# Nanobody design review: a Post-SET domain-containing protein

The target was a Post-SET domain-containing protein from an Actinomycetes bacterium.

Target sequence: MRERDRRVGENELLFREVNERVKEISDTFNFRMPQEDFICECGDESCTQRVRVSAEEYEQVRSRPTHFFVLPGHELPDVETVVRRLDRFFVVEKNEGEPAELAVAEDPRS

Starting nanobody, numbered sequentially along the chain: QVQLVESGGGLVQPGRSLRLSCAASGYSFRILLGAWYRQAPGKQRELVASIVINGLTAYADSVKGRFTISRDNGKNTVYLQMNSLKPEDTAVYYCNVGVPSYWGQGTQVTVSS

Modelled complex:
């Protein structure tokens, strides 16, 4: 795996951690919105765009340590596969091997 | 290691304002999420406000409309503007930045007539 792909993968894990904190904070303050804003989990250091995700959609993605959500067009086909396409975001699954292993090892829910 | 430098606390009269600053230092560190917590004597630490790098903010009900959290895109710094201060805002204010989580040492804010 190229060094750039490794750095992006590491950033995806950080962005997942940020979104977990965003979810925790939203739950703490009892926000009752049908969809909430999160950060795109694509791993690009310059991407800070917002992604609107319902609580149910968010928990579905987080229930699988190899799944991430990204804006359409922000997926990296070399290391992940799109498994669900919505207008607001895509769900990607990290490919078998090192990409998936990193995502599982750093799973915030395990 | 990342070091956080908090500043801007002090003693002020009710109704006045203070601006807290939290500057993060460290190679290649970028604040993805910043937050201010406070702890009054004998009380549990509570979240006051948070800001994500994408601009999302959240506030405790007790400070909404009076406090504003913000960030400086180039300086790795998070701010808390505290207006219309009340005696119940008296506490040690802690900066927290993530990820991973780092805490400042705290700055005292005292609001007293």
């Amino acid at each position: 795996m190229r060094e750039r792909d490794r750095r992006v993968g590491e950033n995806e894990l950080l962005f997942r951690e940020v979104n977990e904190r965003v979810k925790e904070i939203s739950d703490t303050f009892n926000f009752r919105m049908p969809q909430e804003d999160f950060i795109c989990e694509c791993g690009d250091e310059s991407c800070t765009q917002r992604v609107r995700v319902s609580a149910e959609e968010y928990e579905q993605v987080r229930s699988r340590p190899t799944h991430f959500f990204v804006l359409p067009g922000h997926e990296l086909p070399d290391v992940e596969t799109v498994v669900r396409r919505l207008d607001r975001f895509f769900v990607v699954e990290k490919n078998e091997g090192e990409p998936a292993e990193l995502a599982v090892a750093e799973d915030p829910r395990s | 290691q990342v070091q956080l430098v908090e500043s801007g606390g002090g003693l002020v009269q009710p109704g006045r304002s203070l601006r807290l600053s939290c500057a993060a230092s460290g190679y290649s560190f970028r604040i993805l999420l910043g937050a201010w917590y406070r702890q009054a004597p004998g009380k549990q630490r509570e979240l006051v406000a948070s800001i994500v790098i994408n601009g999302l903010t959240a506030y405790a009900d007790s400070v909404k409309g009076r406090f504003t959290i913000s960030r400086d895109n180039g300086k790795n710094t998070v701010y808390l503007q505290m207006n219309s201060l009340k005696p119940e805002d008296t506490a040690v204010y802690y900066c927290n930045v993530g990820v991973p989580s780092y805490w400042g040492q705290g700055t005292q804010v005292t609001v007293s007539s």

All structures and binding effects described here were computed rather than measured.

## Step 1

Changing Ile53 to Leu, Gly55 to Ser and Gly98 to Arg sharply reduced predicted target engagement relative to the template, initially the starting nanobody. In CDR2, Ile53 had rested against target Thr48 and Gly55 had grazed target Arg50, while Gly98 in CDR3 had no stable partner. The variant could not be placed with confidence, so contacts offered no explanation.

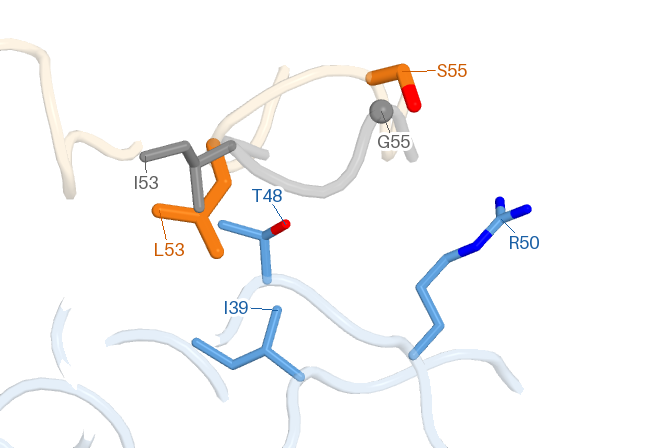
Ile53 to Leu and Gly55 to Ser near target Ile39, Thr48 and Arg50, with old side chains gray, new ones orange and target residues blue. These views use one predicted model apiece and draw its polar contacts as dashes; the text goes by what most predictions agree on, which may be fewer bonds.

## Step 2

Arg30 to Ser with Leu56 to Arg was predicted to lower affinity. Arg56 traded leucine's packing on target Asp37 and Arg50 for contact with target Phe31 and a salt bridge to Glu36. In CDR1, Ser30 lost arginine's hydrogen bond to the target's Glu45 backbone. The pose also shifted, breaking contacts with target Phe15 and Thr48, which may have outweighed the new bridge.

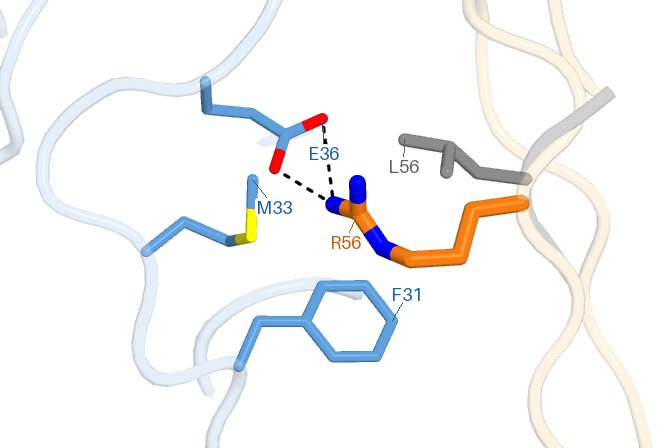
Leu56 to Arg near target Phe31, Met33 and Glu36, with the old binder overlaid on the new pose.

## Step 3

The variant with Ser50 to Pro, Asn54 to Phe, Gly98 to Asn and Pro100 to Arg was predicted to bind better and became the template. Phe54 kept the backbone hydrogen bond to target Arg50 and spread its ring over the strand residues Asp37, Phe38 and Ile39. Pro50 settled against the target's nonpolar Ile25 and Phe29, where serine had only brushed Ile25.

Two idle CDR3 positions also found partners: Asn98 met target Val18, and Arg100 lay against target Arg21 while forming a salt bridge with Glu24. Added burial and charge pairing probably helped, though no change could be credited alone.

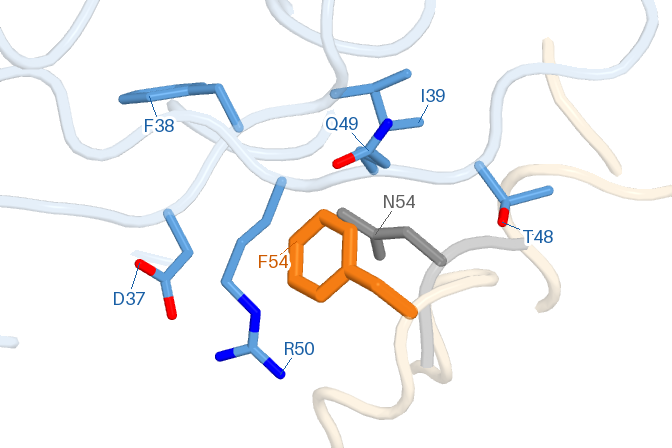
Asn54 to Phe among target Asp37, Phe38, Ile39, Thr48, Gln49 and Arg50.

## Step 4

Leu33 to Phe, Val52 to Thr and Val99 to Lys made for a better predicted binder, and all were carried forward. Phe33 offered a broader surface to the same target helix residues, Arg21 and Ile25. Lys99 added contact with target Leu14 and stayed beside Glu17, whose charge may have suited it, although no salt bridge appeared. Thr52 gave up valine's packing on target Ile39, which the binder's Ile53 took over.

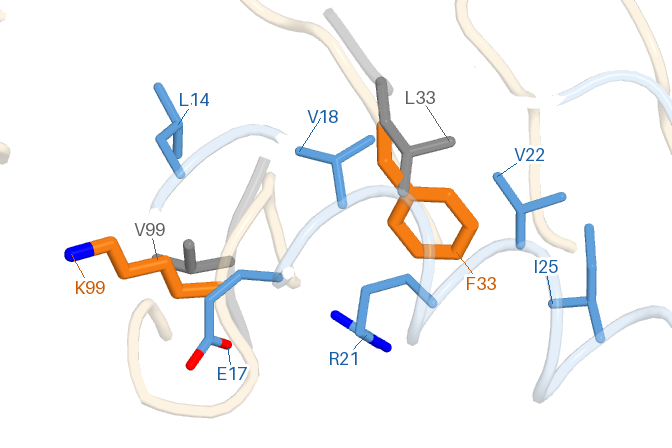
Leu33 to Phe and Val99 to Lys along target Leu14, Glu17, Val18, Arg21 and Ile25.

## Step 5

By the model's reckoning, Phe33 to Tyr, Ile53 to Leu, Phe54 to Met and Tyr59 to Trp gave a weaker binder than the template. Tyr33 and Trp59 kept their predecessors' contacts. Met54, however, lost target Phe38, Ile39 and Gln49, and Leu53 also let go of Ile39. A flexible chain apparently covered these strands less well than a flat ring.

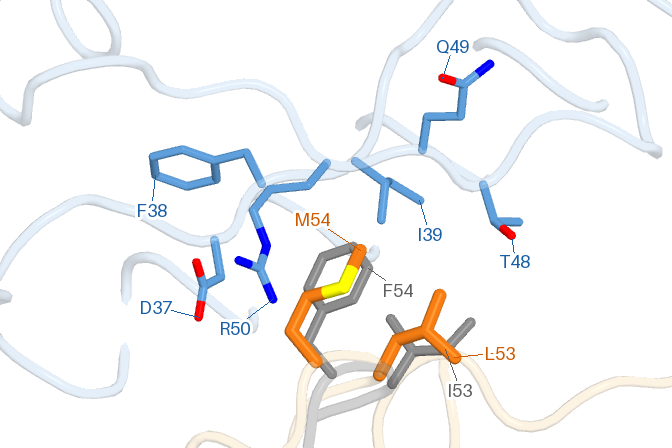
Phe54 to Met and Ile53 to Leu near target Asp37, Ile39, Thr48 and Arg50.

## Step 6

Ile53 to Asn, Phe54 to Asp, Ala58 to Leu and Tyr59 to Phe reduced predicted engagement relative to the template. Asp54 formed a salt bridge with target Arg50, but gave up most of the ring's packing and sat near the like-charged target Asp37. Asn53 lost target Ile39, while positions 58 and 59 kept their partners. Polar groups seemed a poor exchange for nonpolar cover over Ile39.

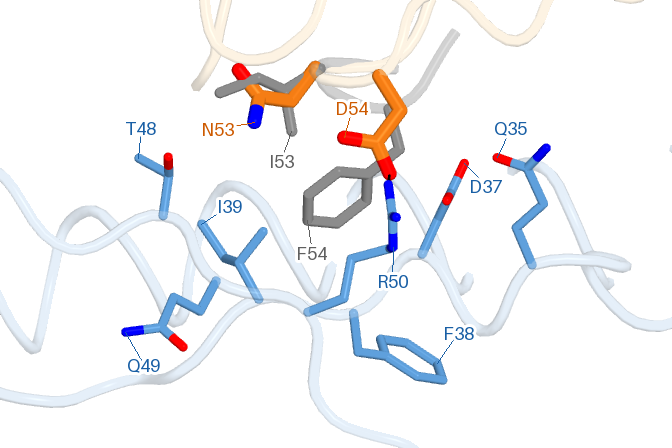
Phe54 to Asp and Ile53 to Asn near target Asp37, Ile39, Thr48 and Arg50.

## Step 7

Pro50 to Ser, Phe54 to Val, Ala58 to Leu and Asn98 to Ser came with a large predicted loss of affinity. The smaller Val54 reached only target Ile39 and Thr48. Ser50 and Leu58 both lost target Phe29, Leu58 also left Phe31, and Ser98 slipped off target Val18. Packing thinned in several regions at once, which probably explained the size of the drop.

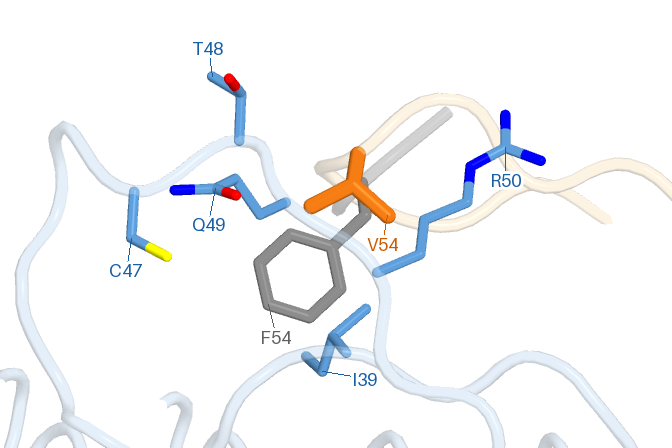
Phe54 to Val near target Ile39, Thr48 and Arg50, with the old binder overlaid on the new pose.

## Step 8

The variant with Leu32 to Ala and Phe54 to Asp was predicted to bind far worse. Leu32, in CDR1, had covered Leu14, Phe15 and Val18 on the target helix, whereas alanine reached only Val18. Asp54 again paired with target Arg50 but lost the ring's packing. One salt bridge apparently could not repay stripping both patches.

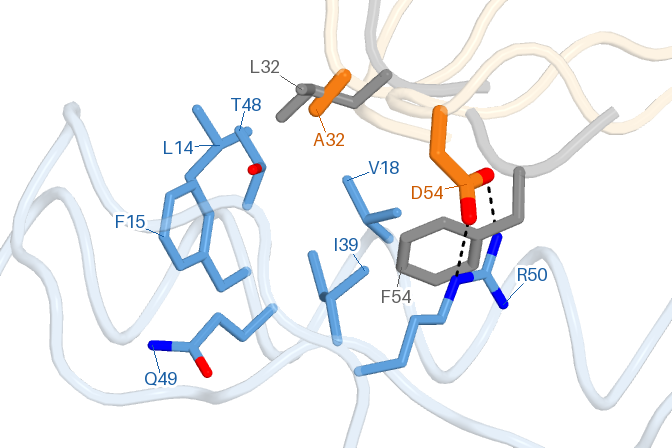
Phe54 to Asp and Leu32 to Ala with target Leu14, Phe15, Val18, Ile39 and Arg50.

## Step 9

Arg30 to Leu, Ile53 to Leu, Leu56 to Asp and Tyr59 to Glu made for a worse predicted binder. Asp56 left target Phe31 for Pro34 and a salt bridge with Arg50, Glu59 hydrogen-bonded to the target's Arg32 backbone, and Leu53 kept isoleucine's partners. Leu30 lost arginine's light touch on target Glu45 and Thr48. The contacts did not clearly explain the decline, though adding acids against an acid-rich target may have contributed.

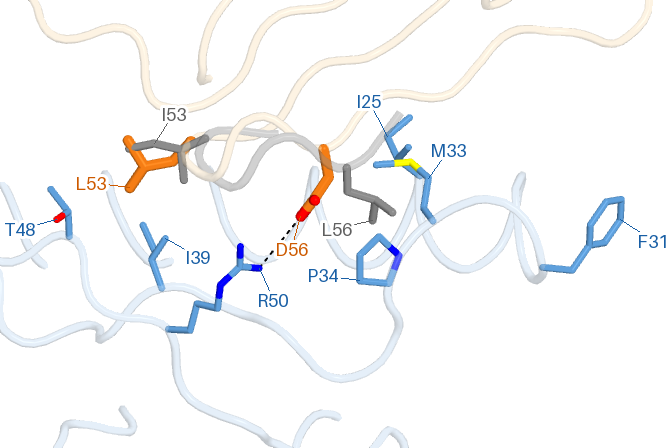
Ile53 to Leu and Leu56 to Asp near target Phe31, Pro34, Ile39, Thr48 and Arg50.

## Step 10

The model judged the variant with Leu32 to Phe and Asn96 to Asp weaker than the template. Phe32 lost target Leu14 and reached toward Ile39, which the binder's Ile53 no longer touched. In CDR3, Asp96 turned a hydrogen bond with target Arg21 into a salt bridge. The larger ring may have disturbed the fit, or the acid may have been costly to bury.

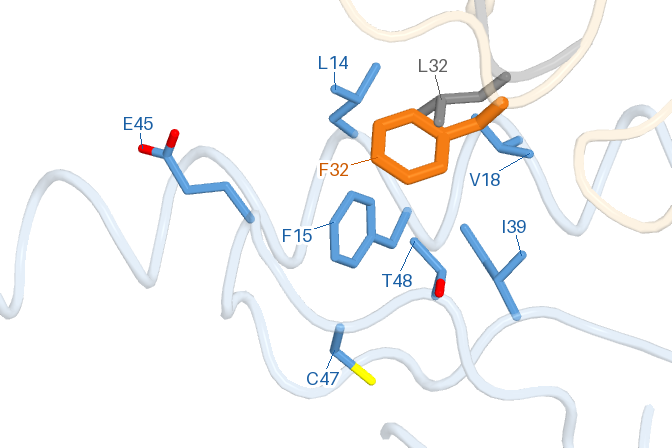
Leu32 to Phe near target Leu14, Phe15, Val18 and Ile39.

## Step 11

With Leu32 to Lys, Pro50 to Thr, Phe54 to Trp and Tyr59 to Leu, predicted engagement fell below the template's. Lys32 preserved leucine's packing and Trp54 most of phenylalanine's, and they added hydrogen bonds to the target backbone at Glu45 and Thr48, respectively. Leu59 still only grazed target Phe29. Thr50 lost that residue and the binder's Leu56 lost target Phe31, so looser aromatic packing, or lysine's charge on a nonpolar patch, was a plausible cost.

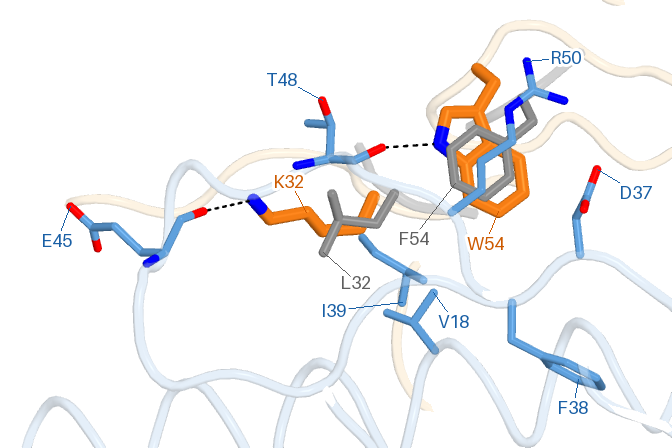
Phe54 to Trp and Leu32 to Lys near target Val18, Asp37, Ile39, Glu45 and Thr48.

## Step 12

Leu32 to Val, Ile53 to Thr and Phe54 to Tyr were together predicted to be strongly affinity-reducing. The shorter Val32 missed target Phe15, and Thr53 had no stable partner. Tyr54 held target Ile39 and Arg50 but lost Asp37, Phe38 and Gln49, suggesting that the added hydroxyl might not fit where phenylalanine had lain.

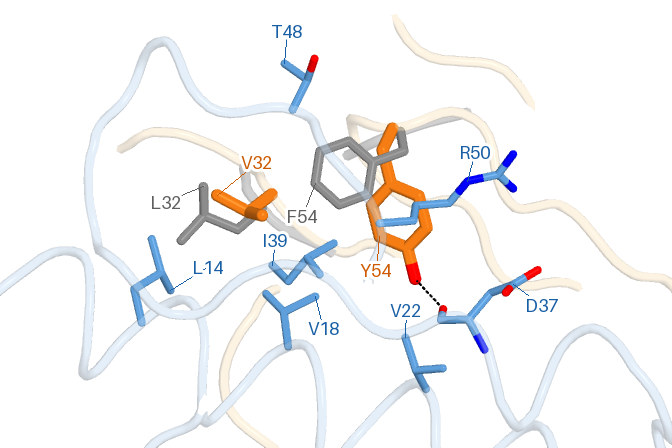
Phe54 to Tyr and Leu32 to Val near target Leu14, Val18, Ile39 and Arg50, with the old binder overlaid on the new pose.

## Step 13

The variant with Leu32 to Ile, Phe33 to Arg and Ile53 to Ser was expected to bind much worse. Ile32 kept leucine's partners, but Arg33 lost target Ile25 and brought a positive charge beside target Arg21. Ser53 only brushed target Ile39, and the pose shifted. Repulsion and lost nonpolar contact were the likely causes.

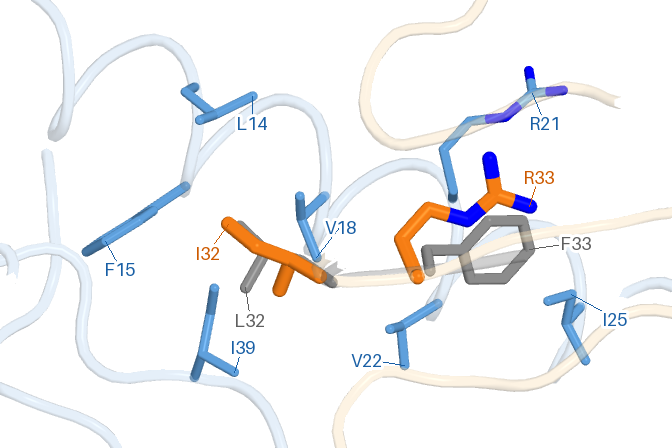
Leu32 to Ile and Phe33 to Arg near target Leu14, Phe15, Val18, Arg21 and Ile25.

## Step 14

Phe33 to Gly, Phe54 to Tyr and Ala58 to Phe made for a far poorer predicted binder. Without a side chain, Gly33 lost target Ile25 and scarcely met Arg21. Tyr54 again held only target Ile39 and Arg50. Phe58 added target Ile25 to alanine's contacts, but this apparently could not offset the losses at 33 and 54.

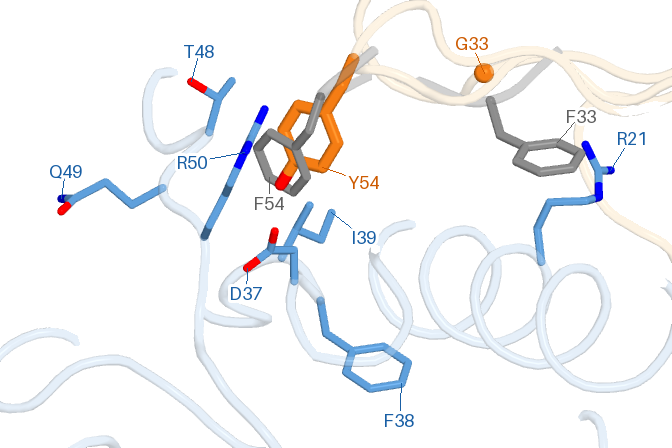
Phe54 to Tyr and Phe33 to Gly with target Arg21, Asp37, Ile39 and Arg50.

## Step 15

By the model's estimate, Arg30 to Ser, Pro50 to Ser and Lys99 to Val gave a weaker binder. Ser30 made no stable contact, Ser50 lost target Phe29, and Val99 lost target Leu14. The binder's own Phe29 gained target Asn11, Leu14 and Phe15, yet the result suggested that the lost packing or the two lost positive charges mattered more.

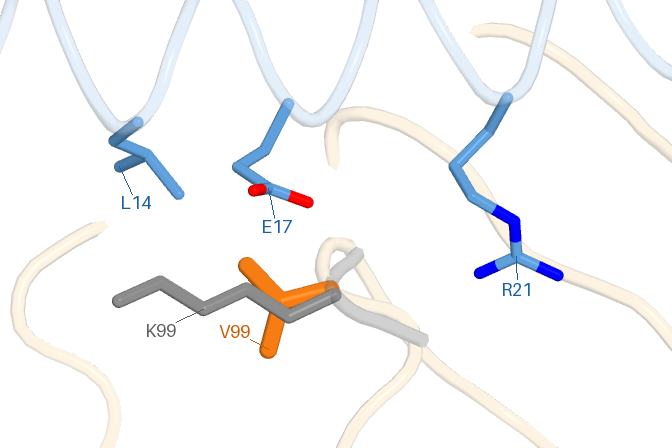
Lys99 to Val near target Leu14, Glu17 and Arg21.

## Step 16

Leu32 to Val, Phe33 to Gln, Tyr59 to Ile and Asn98 to Tyr greatly reduced predicted engagement. Val32 had no stable contact, Gln33 exchanged target Ile25 for Val18, and Tyr98 left Val18 and merely skimmed target Glu17. Ile59 remained peripheral. A weakened nonpolar grip on the target helix was the likeliest explanation.

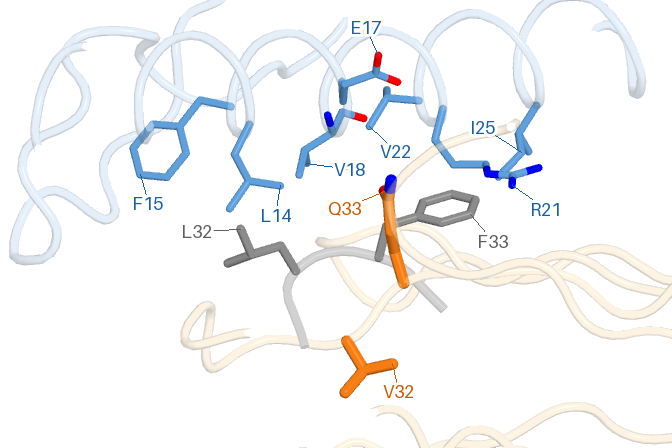
Phe33 to Gln and Leu32 to Val along target Leu14, Phe15, Val18, Arg21 and Ile25.

## Step 17

Phe29 to Ser with Leu56 to Arg was predicted to enhance affinity, and both changes were kept. Binder position 29, in CDR1, had no stable target contact before or after. Arg56 retained target Phe31, extended along Met33 and formed a salt bridge with Glu36, using both its long chain and its charged tip.

The same bridge had appeared in step 2, but on an earlier template, with Arg30 removed and the pose shifted. Its value therefore seemed to depend on the surrounding interface, although a contribution from Ser29 could not be excluded.

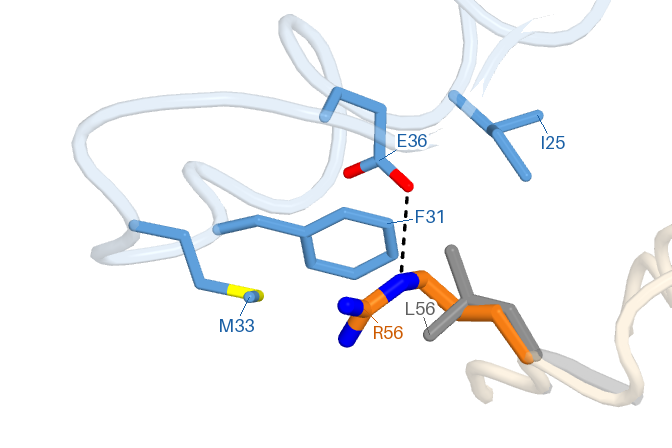
Leu56 to Arg near target Ile25, Phe31, Met33 and Glu36.

## What the predictions favored

The best design combined the changes from steps 3, 4 and 17. It was predicted to bind far better than the starting nanobody, with a confidently modelled interface.

Final sequence: QVQLVESGGGLVQPGRSLRLSCAASGYSSRILFGAWYRQAPGKQRELVAPITIFGRTAYADSVKGRFTISRDNGKNTVYLQMNSLKPEDTAVYYCNVNKRSYWGQGTQVTVSS

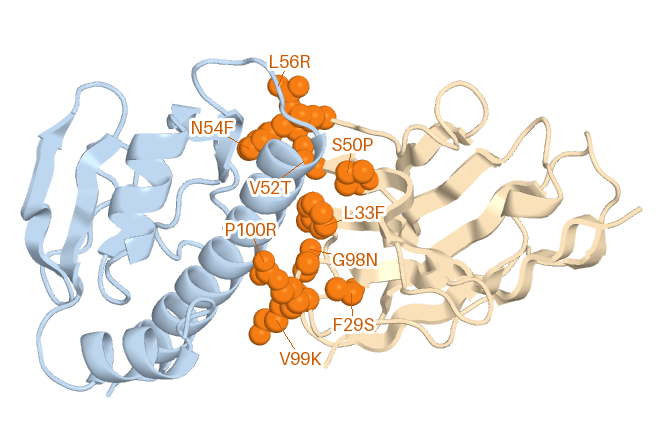
The final complex, with the target pale blue, the binder pale orange and side chains that differ from the start as orange spheres.

Since changes always came in groups, preferences at single positions remained inferences. The predictions favored a nonpolar core: Leu32 on target Leu14, Phe15 and Val18; Phe33 on target Arg21 and Ile25; Pro50 on target Ile25 and Phe29; and Ile53 on target Ile39 and Thr48. Phe54 covered target Asp37 to Ile39, Gln49 and Arg50, and every variant that replaced it fared worse. Framework Leu47 also met target Phe29, as did Ala58, which touched Phe31 too.

Around that core, the predictions favored long basic side chains near target acids: Arg56 at Glu36, Lys99 at Glu17 and Arg100 at Glu24, the last despite its proximity to target Arg21. Arg30 hydrogen-bonded to the target's Glu45 backbone, while the neutral Tyr37 and Asn96 hydrogen-bonded to target Arg21.

The predictions argued against small or polar replacements at binder positions 32, 33, 50, 53 and 54, against a positive charge at 33, and against giving up packing for an acid that paired with a target arginine.